The target is the molybdopterin synthase sulfur carrier subunit from a Rhodospirillaceae bacterium.

Target sequence: MIKPKVRVVLANSLSRQYTGGKTDFEIEATRVRDILKALQGMFPGIREHLEEETAVSIDGMIYDDAYLQEVTASAEVFFIPKLDAG

Starting nanobody, numbered sequentially along the chain: QVQLQESGGGLVQAGGSLRLTCALSERNVIIYIMGWFRQPPGKEREFVASLSVRLGTTHYTDSVKGRFTISRDNAENTLYLQMNSLKTEDTAVYYCAALIRHFGEPNGVDFYWGQGTQVTVSS

The two are predicted to dock like this:
Amino acid sequence: MIKPKVRVVLANSLSRQYTGGKTDFEIEATRVRDILKALQGMFPGIREHLEEETAVSIDGMIYDDAYLQEVTASAEVFFIPKLDAG
Amino acid sequence: QVQLQESGGGLVQAGGSLRLTCALSERNVIIYIMGWFRQPPGKEREFVASLSVRLGTTHYTDSVKGRFTISRDNAENTLYLQMNSLKTEDTAVYYCAALIRHFGEPNGVDFYWGQGTQVTVSS
Repeated sequence: MIKPKVRVVLANSLSRQYTGGKTDFEIEATRVRDILKALQGMFPGIREHLEEETAVSIDGMIYDDAYLQEVTASAEVFFIPKLDAG
Repeated sequence: QVQLQESGGGLVQAGGSLRLTCALSERNVIIYIMGWFRQPPGKEREFVASLSVRLGTTHYTDSVKGRFTISRDNAENTLYLQMNSLKTEDTAVYYCAALIRHFGEPNGVDFYWGQGTQVTVSS
């Protein structure tokens, strides 16, 4: 059975640094960790940056630690700056 | 340049109400998410409420559910936070935020903060 596809959109700084300008992706995932794994496989180095500097929005809900958070088909996932700048 | 400008903050007695407004400067943009965050005195900035523009869904932190309502004026690119039954614990600087895609620039999204508006709830 195929995992659901979710829409992932990367911030401009990430796309310029890691993906050669591509910002929008469809990724097969059931959890945010699957998204991180897929992106790391395509763009070495991106996972650590996402984990250290971003929080995750899933359908408008914002999670500071979303590693195990479930995603559903056609979910809209954004990586946004971390809120706790310290 | 995209700018977010908050207004409507002030001093209010506990149990009272305030309505915060956030105006987005118009610049050929797609808005994905708008939201409100707050920074209580001596604490880190925390999430209050968000609205997904594309999905029409809203989310609230538990401590404000039933008291605060986030909404958007479709005609004016304006975000609101209606704050009812205010408590002293709601005292904070309130920030508007928006996740936006620009036309004609790199095609990803950017996240923008407003300058903040002070809300003080006295007992």

All structures and outcomes here are computed, and none has been confirmed by experiment.

## Step 1: Positions 54 and 55

With arginine 54 to threonine and leucine 55 to arginine, both in the binder's CDR2, predicted affinity rises above the starting design's. Arg54 formed a salt bridge with target Glu76 but sat near the target's positive Arg7, whereas Thr54 hydrogen-bonds to Glu76 without that repulsion. Leu55 only packed against target Asp59, while Arg55 adds a salt bridge to it, packs against Glu76 and hydrogen-bonds to the Ser74 backbone. The positive charge seems better placed, though either substitution could be responsible. This pair becomes the baseline.

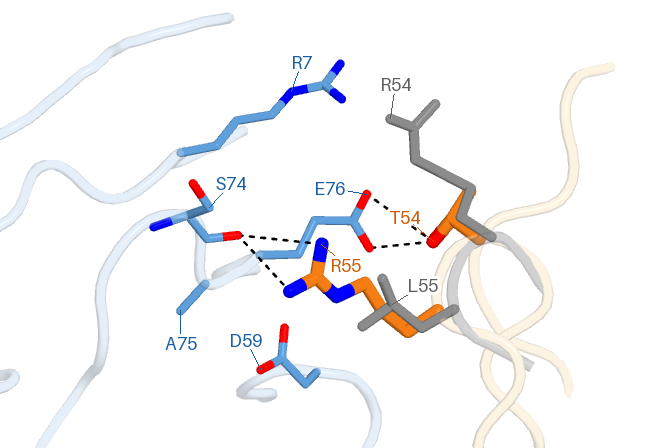
Arginine 54 to threonine and leucine 55 to arginine, with old side chains gray, new ones orange, and target residues, including Arg7, Asp59 and Glu76, blue. Dashes in these pictures mark polar contacts in a single prediction; the text goes by what most predictions agree on, which may be fewer bonds.

## Step 2: Positions 52 and 111

For serine 52 to arginine (CDR2) with phenylalanine 111 to tyrosine (CDR3), the model indicates severely impaired binding. Ser52 only grazed target Asp59, Gly60 and Glu76, and Phe111 packed against target Ile80 and Pro81. The variant cannot be placed reliably, so both a bulky arginine and a hydroxyl on a hydrophobic patch remain suspects.

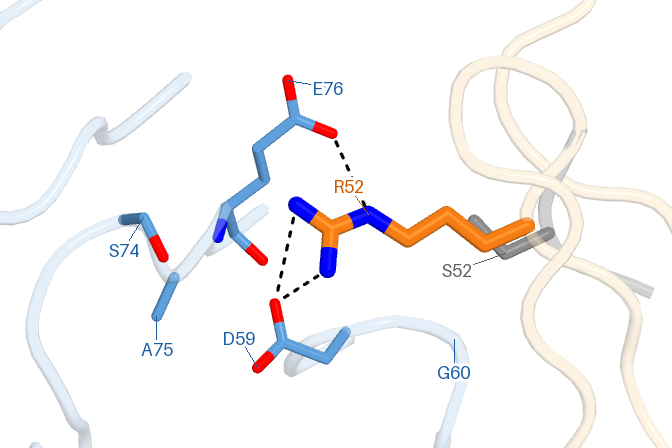
Serine 52 to arginine, beside target Asp59, Gly60 and Glu76.

## Step 3: Position 109

Following valine 109 to tryptophan in CDR3, the binder is predicted to bind more weakly. Like valine, tryptophan packs against target Val9 and Phe78 and keeps a backbone hydrogen bond with Asn12. Distant contacts disappear, however, including binder Thr57's hydrogen bond to target Asp59, so the large ring may shift the whole binder.

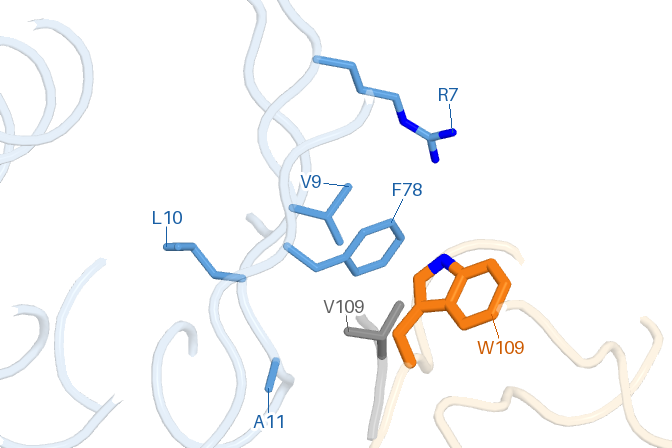
Valine 109 to tryptophan, near target Val9 and Phe78.

## Step 4: Position 55

Computed binding after arginine 55 to serine is weaker. Arginine engaged target Asp59, Ser74 and Glu76, while serine makes no lasting contact. It is probably too short for this acidic patch, and it has no charge to offer.

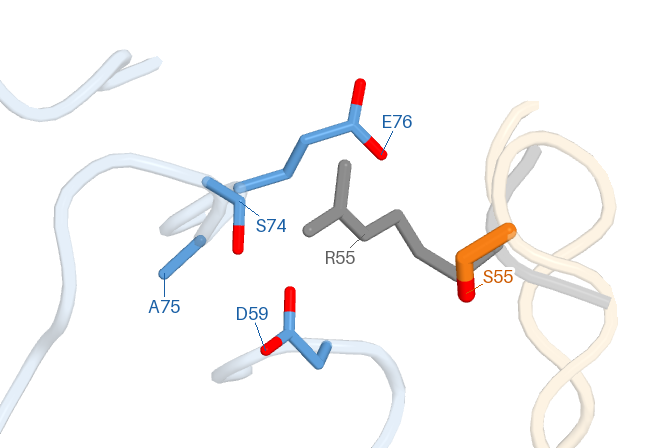
Arginine 55 to serine, facing target Asp59, Ser74 and Glu76.

## Step 5: Position 111

The modelled grip loosens sharply with phenylalanine 111 to histidine. Phenylalanine lay against target Ile80 and Pro81, and without it no dependable complex emerges. A smaller, more polar ring presumably suits that surface poorly, which would also fit tyrosine's result in step 2.

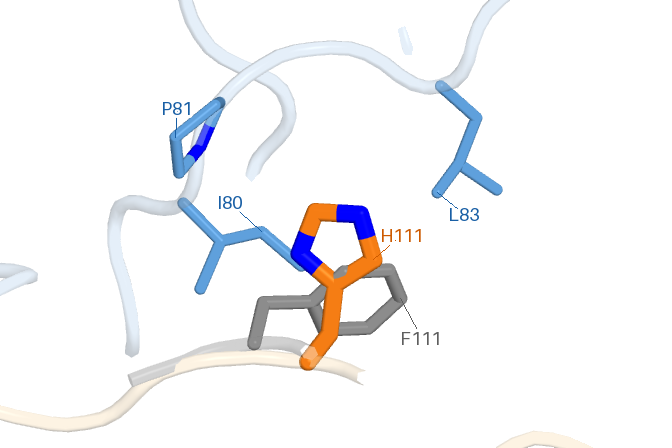
Phenylalanine 111 to histidine, beside target Ile80, Pro81 and Leu83.

## Step 6: Position 32

With tyrosine 32 to alanine in CDR1, predicted affinity sinks below the baseline. Both residues touch target Phe78, but a methyl group probably covers much less of it than an aromatic ring does. A backbone hydrogen bond to target Asn12 also moves from binder Gly108 to Val109.

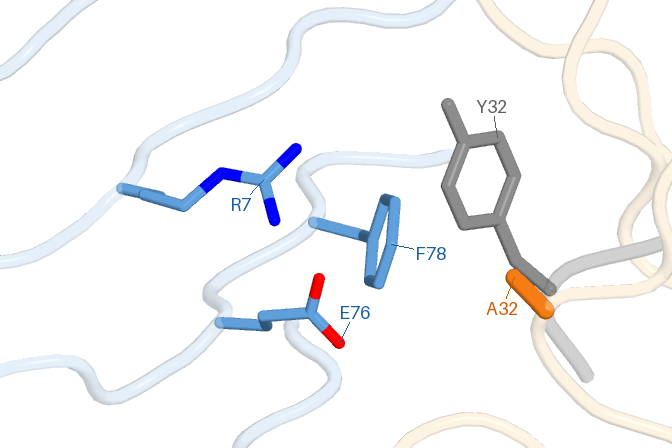
Tyrosine 32 to alanine, near target Arg7, Glu76 and Phe78.

## Step 7: Position 55

For arginine 55 to alanine, the model indicates impaired binding. Alanine still touches target Asp59 but gives up the salt bridge, the Glu76 packing and the Ser74 hydrogen bond. Together with serine, this suggests that arginine's reach and charge both contribute.

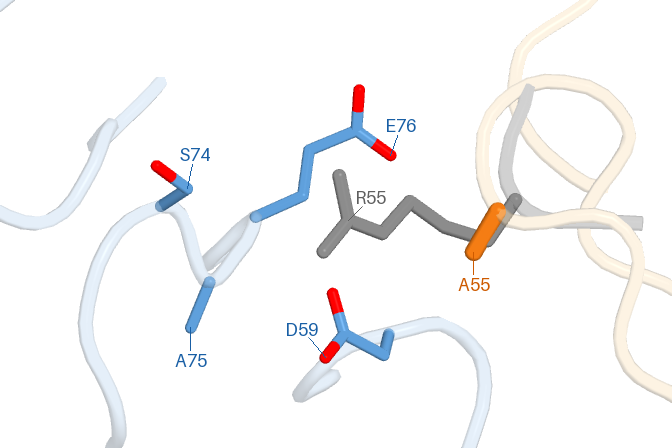
Arginine 55 to alanine, facing target Asp59, Ser74 and Glu76.

## Step 8: Positions 52 and 54

Following serine 52 to lysine and threonine 54 to isoleucine, the binder is expected to bind far more weakly. No credible arrangement with the target is found. Isoleucine cannot reproduce Thr54's hydrogen bond to target Glu76, and lysine may not fit where little Ser52 sat, but the two effects cannot be separated.

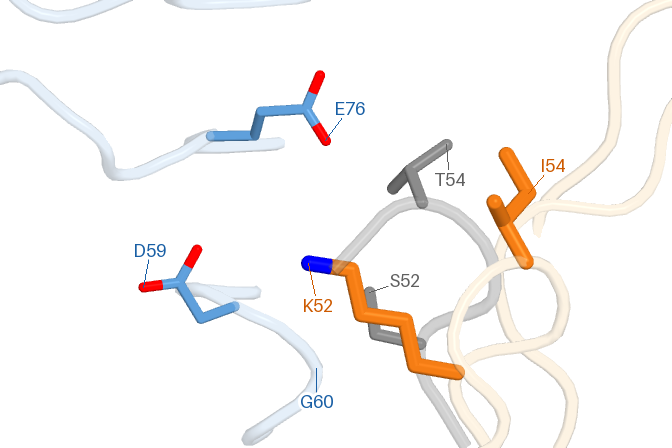
Serine 52 to lysine and threonine 54 to isoleucine, by target Asp59, Gly60 and Glu76.

## Step 9: Positions 101 and 106

Predicted binding after arginine 101 to asparagine and proline 106 to isoleucine, both in CDR3, is weaker. Arg101, although close to target Arg7, formed a salt bridge with Asp24, and Pro106 packed against target Asn12. Neither replacement holds a contact, and binder Gly108 and Val109 lose their contacts with Asn12 and Phe78, respectively. The loop seems less well seated, through either substitution or both.

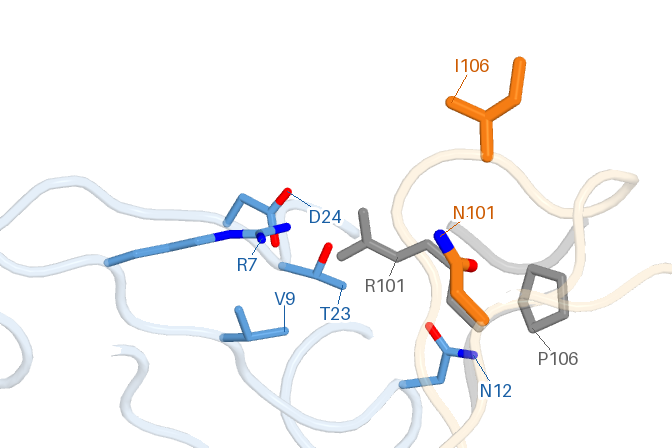
Arginine 101 to asparagine and proline 106 to isoleucine, near target Arg7, Asn12 and Asp24.

## Step 10: Position 106

The modelled grip tightens with proline 106 to glycine. Proline packed against target Asn12, whereas glycine merely brushes Asn12, Gly21 and Thr23, so the contacts do not explain the gain. Perhaps a flexible backbone with no side chain lets CDR3 settle more comfortably. Gly106 joins the baseline.

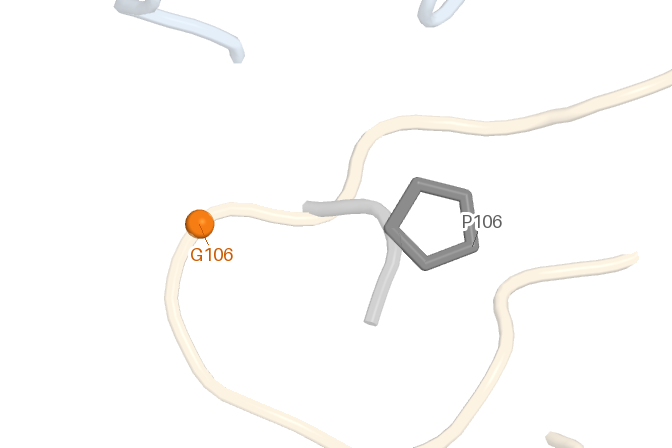
Proline 106 to glycine, with the old binder laid onto the new pose and no target residue close enough to draw.

## Step 11: Positions 105 and 107

With glutamate 105 to glutamine and asparagine 107 to tyrosine in CDR3, predicted affinity falls below the baseline. Neither residue at 105 holds on to the target. Asn107 skimmed target Asn12, Thr23 and Asp24, and tyrosine skims only the first two. These small differences leave the drop unexplained.

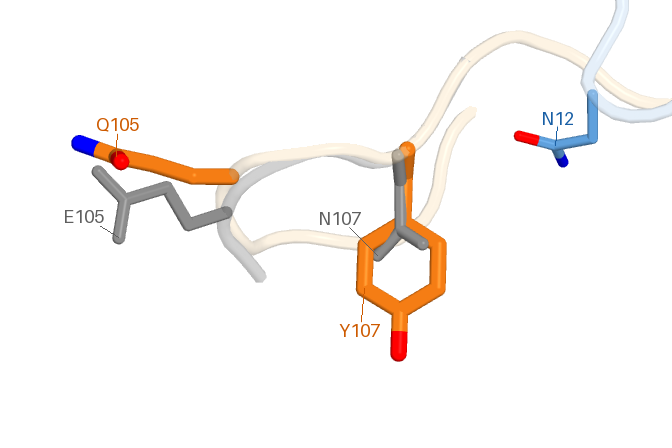
Glutamate 105 to glutamine and asparagine 107 to tyrosine, with target Asn12.

## Step 12: Positions 99 and 106

For leucine 99 to tryptophan with glycine 106 to histidine, both in CDR3, the model indicates greatly impaired binding. Leu99 packed against target Phe78 and Ile80, but tryptophan keeps only Ile80. His106 loses even glycine's light contacts, and binder Val109 loses its backbone hydrogen bond with target Leu10. Added bulk at either site may displace the loop.

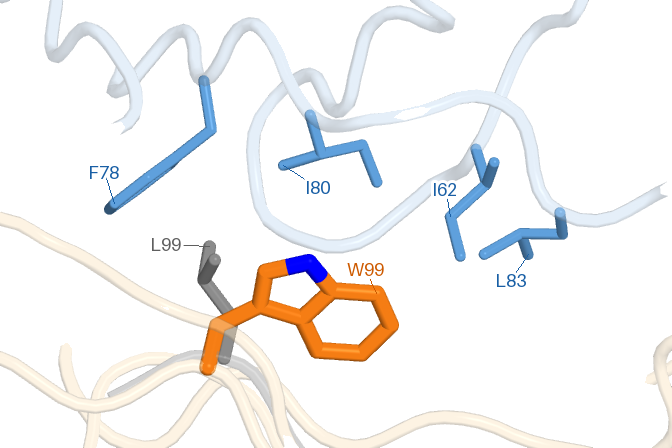
Leucine 99 to tryptophan, among target Ile62, Phe78, Ile80 and Leu83.

## Step 13: Positions 33 and 52

Following isoleucine 33 to glycine (CDR1) and serine 52 to glutamate, the binder is predicted to bind much more weakly. The model settles on no convincing complex. Glycine removes the side chain that packed against target Gly60 and Phe78, while glutamate brings negative charge toward target Asp59 and Glu76. Either could be enough.

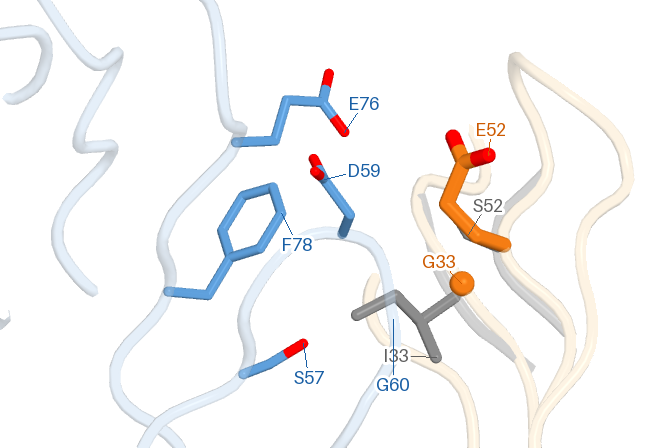
Isoleucine 33 to glycine and serine 52 to glutamate, with the variant laid onto the earlier pose near target Asp59, Gly60, Glu76 and Phe78.

## Step 14: Position 99

Computed binding after leucine 99 to isoleucine is far weaker. Isoleucine still packs against target Phe78 and Ile80, although binder Asp110 and Glu44 stop packing against target Asn12 and Asp84, respectively. That hardly accounts for so large a drop. The site may need leucine's exact shape, which neither isoleucine nor tryptophan provides.

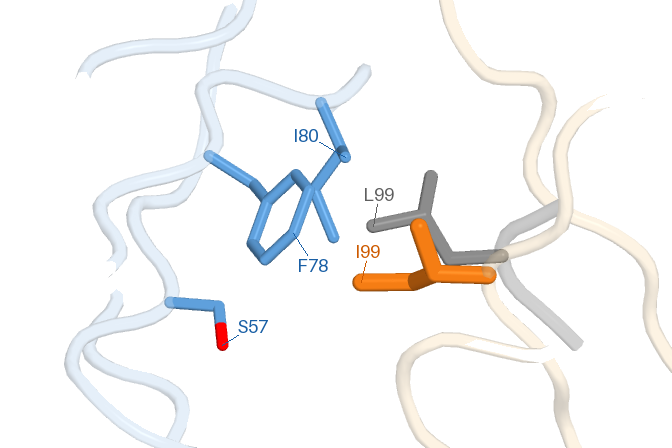
Leucine 99 to isoleucine, beside target Ser57, Phe78 and Ile80.

## Step 15: Position 57

The modelled grip tightens with threonine 57 to isoleucine in CDR2. Threonine hydrogen-bonded to the backbone of target Asp59. Isoleucine packs against that residue instead, and binder Ser52 now does too. A snugger fit around Asp59 apparently outweighs the lost bond, and Ile57 enters the baseline.

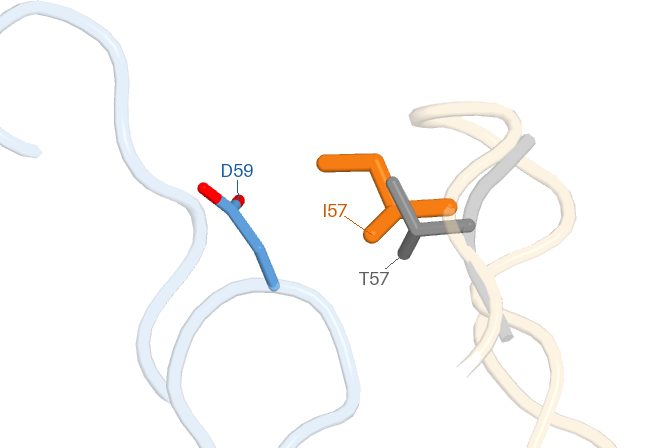
Threonine 57 to isoleucine, against target Asp59.

## Step 16: Positions 55 and 57

With arginine 55 to leucine and isoleucine 57 to proline, predicted affinity drops below the baseline. Leucine keeps the packing against target Asp59 and Glu76 but lacks the salt bridge and the Ser74 hydrogen bond. Proline makes only glancing contact with Asp59, and binder Ser52 stops packing there. Both substitutions plausibly loosen CDR2's hold.

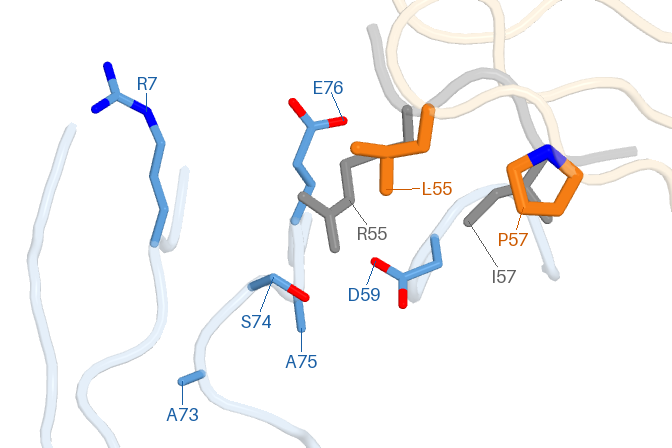
Arginine 55 to leucine and isoleucine 57 to proline, near target Asp59, Ser74 and Glu76.

## Step 17: Position 32

For tyrosine 32 to tryptophan, the model indicates heavily impaired binding. Tryptophan keeps tyrosine's contact with target Phe78 and adds Arg7 and Val9. Elsewhere, binder His59 and Gly108 lose hydrogen bonds to target Met61 and Asn12, respectively, and Ser52 stops packing against Asp59. Tryptophan may be too large here, just as alanine seems too small.

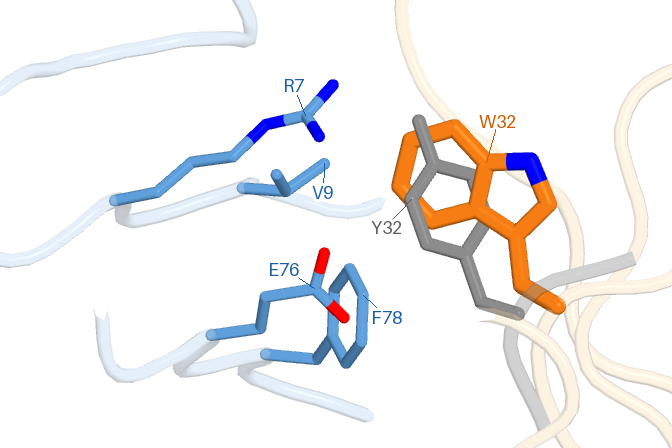
Tyrosine 32 to tryptophan, among target Arg7, Val9, Glu76 and Phe78.

## What this target favors

The best design comes from step 15 and carries Thr54, Arg55, Ile57 and Gly106. Its interface is modelled with confidence, and its predicted binding is far stronger than the starting design's.

Final sequence: QVQLQESGGGLVQAGGSLRLTCALSERNVIIYIMGWFRQPPGKEREFVASLSVTRGITHYTDSVKGRFTISRDNAENTLYLQMNSLKTEDTAVYYCAALIRHFGEGNGVDFYWGQGTQVTVSS

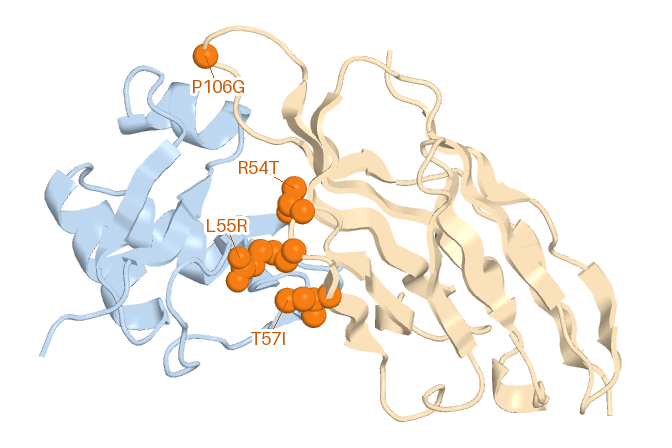
The final complex, with the target pale blue, the binder pale orange and the side chains that differ from the start as orange spheres.

The predictions favor closely fitted nonpolar contacts on the target's Val9, Phe78, Ile80 and Pro81, supplied by binder Tyr32, Ile33, Leu99, Val109 and Phe111. Framework residues Phe37, Phe47 and Trp113 extend this surface to target Ile62 and Leu83, though they were never varied.

Around target Asp59 and Glu76, the preferred CDR2 has a long positive side chain at 55, a hydrophobic one at 57 and, less certainly, a small hydrogen-bonding one at 54. His59 adds hydrogen bonds to the target backbone. In CDR3, the favored arrangement has glycine at 106, Arg101 paired with target Asp24, and residues 108 to 110 hydrogen-bonded to target Leu10 and Asn12.

The predictions argue against tryptophan at 32 or 109, alanine at 32, isoleucine at 99, a polar ring at 111 and short side chains at 55. Long charged residues at 52 also look risky, although each was tried alongside another substitution.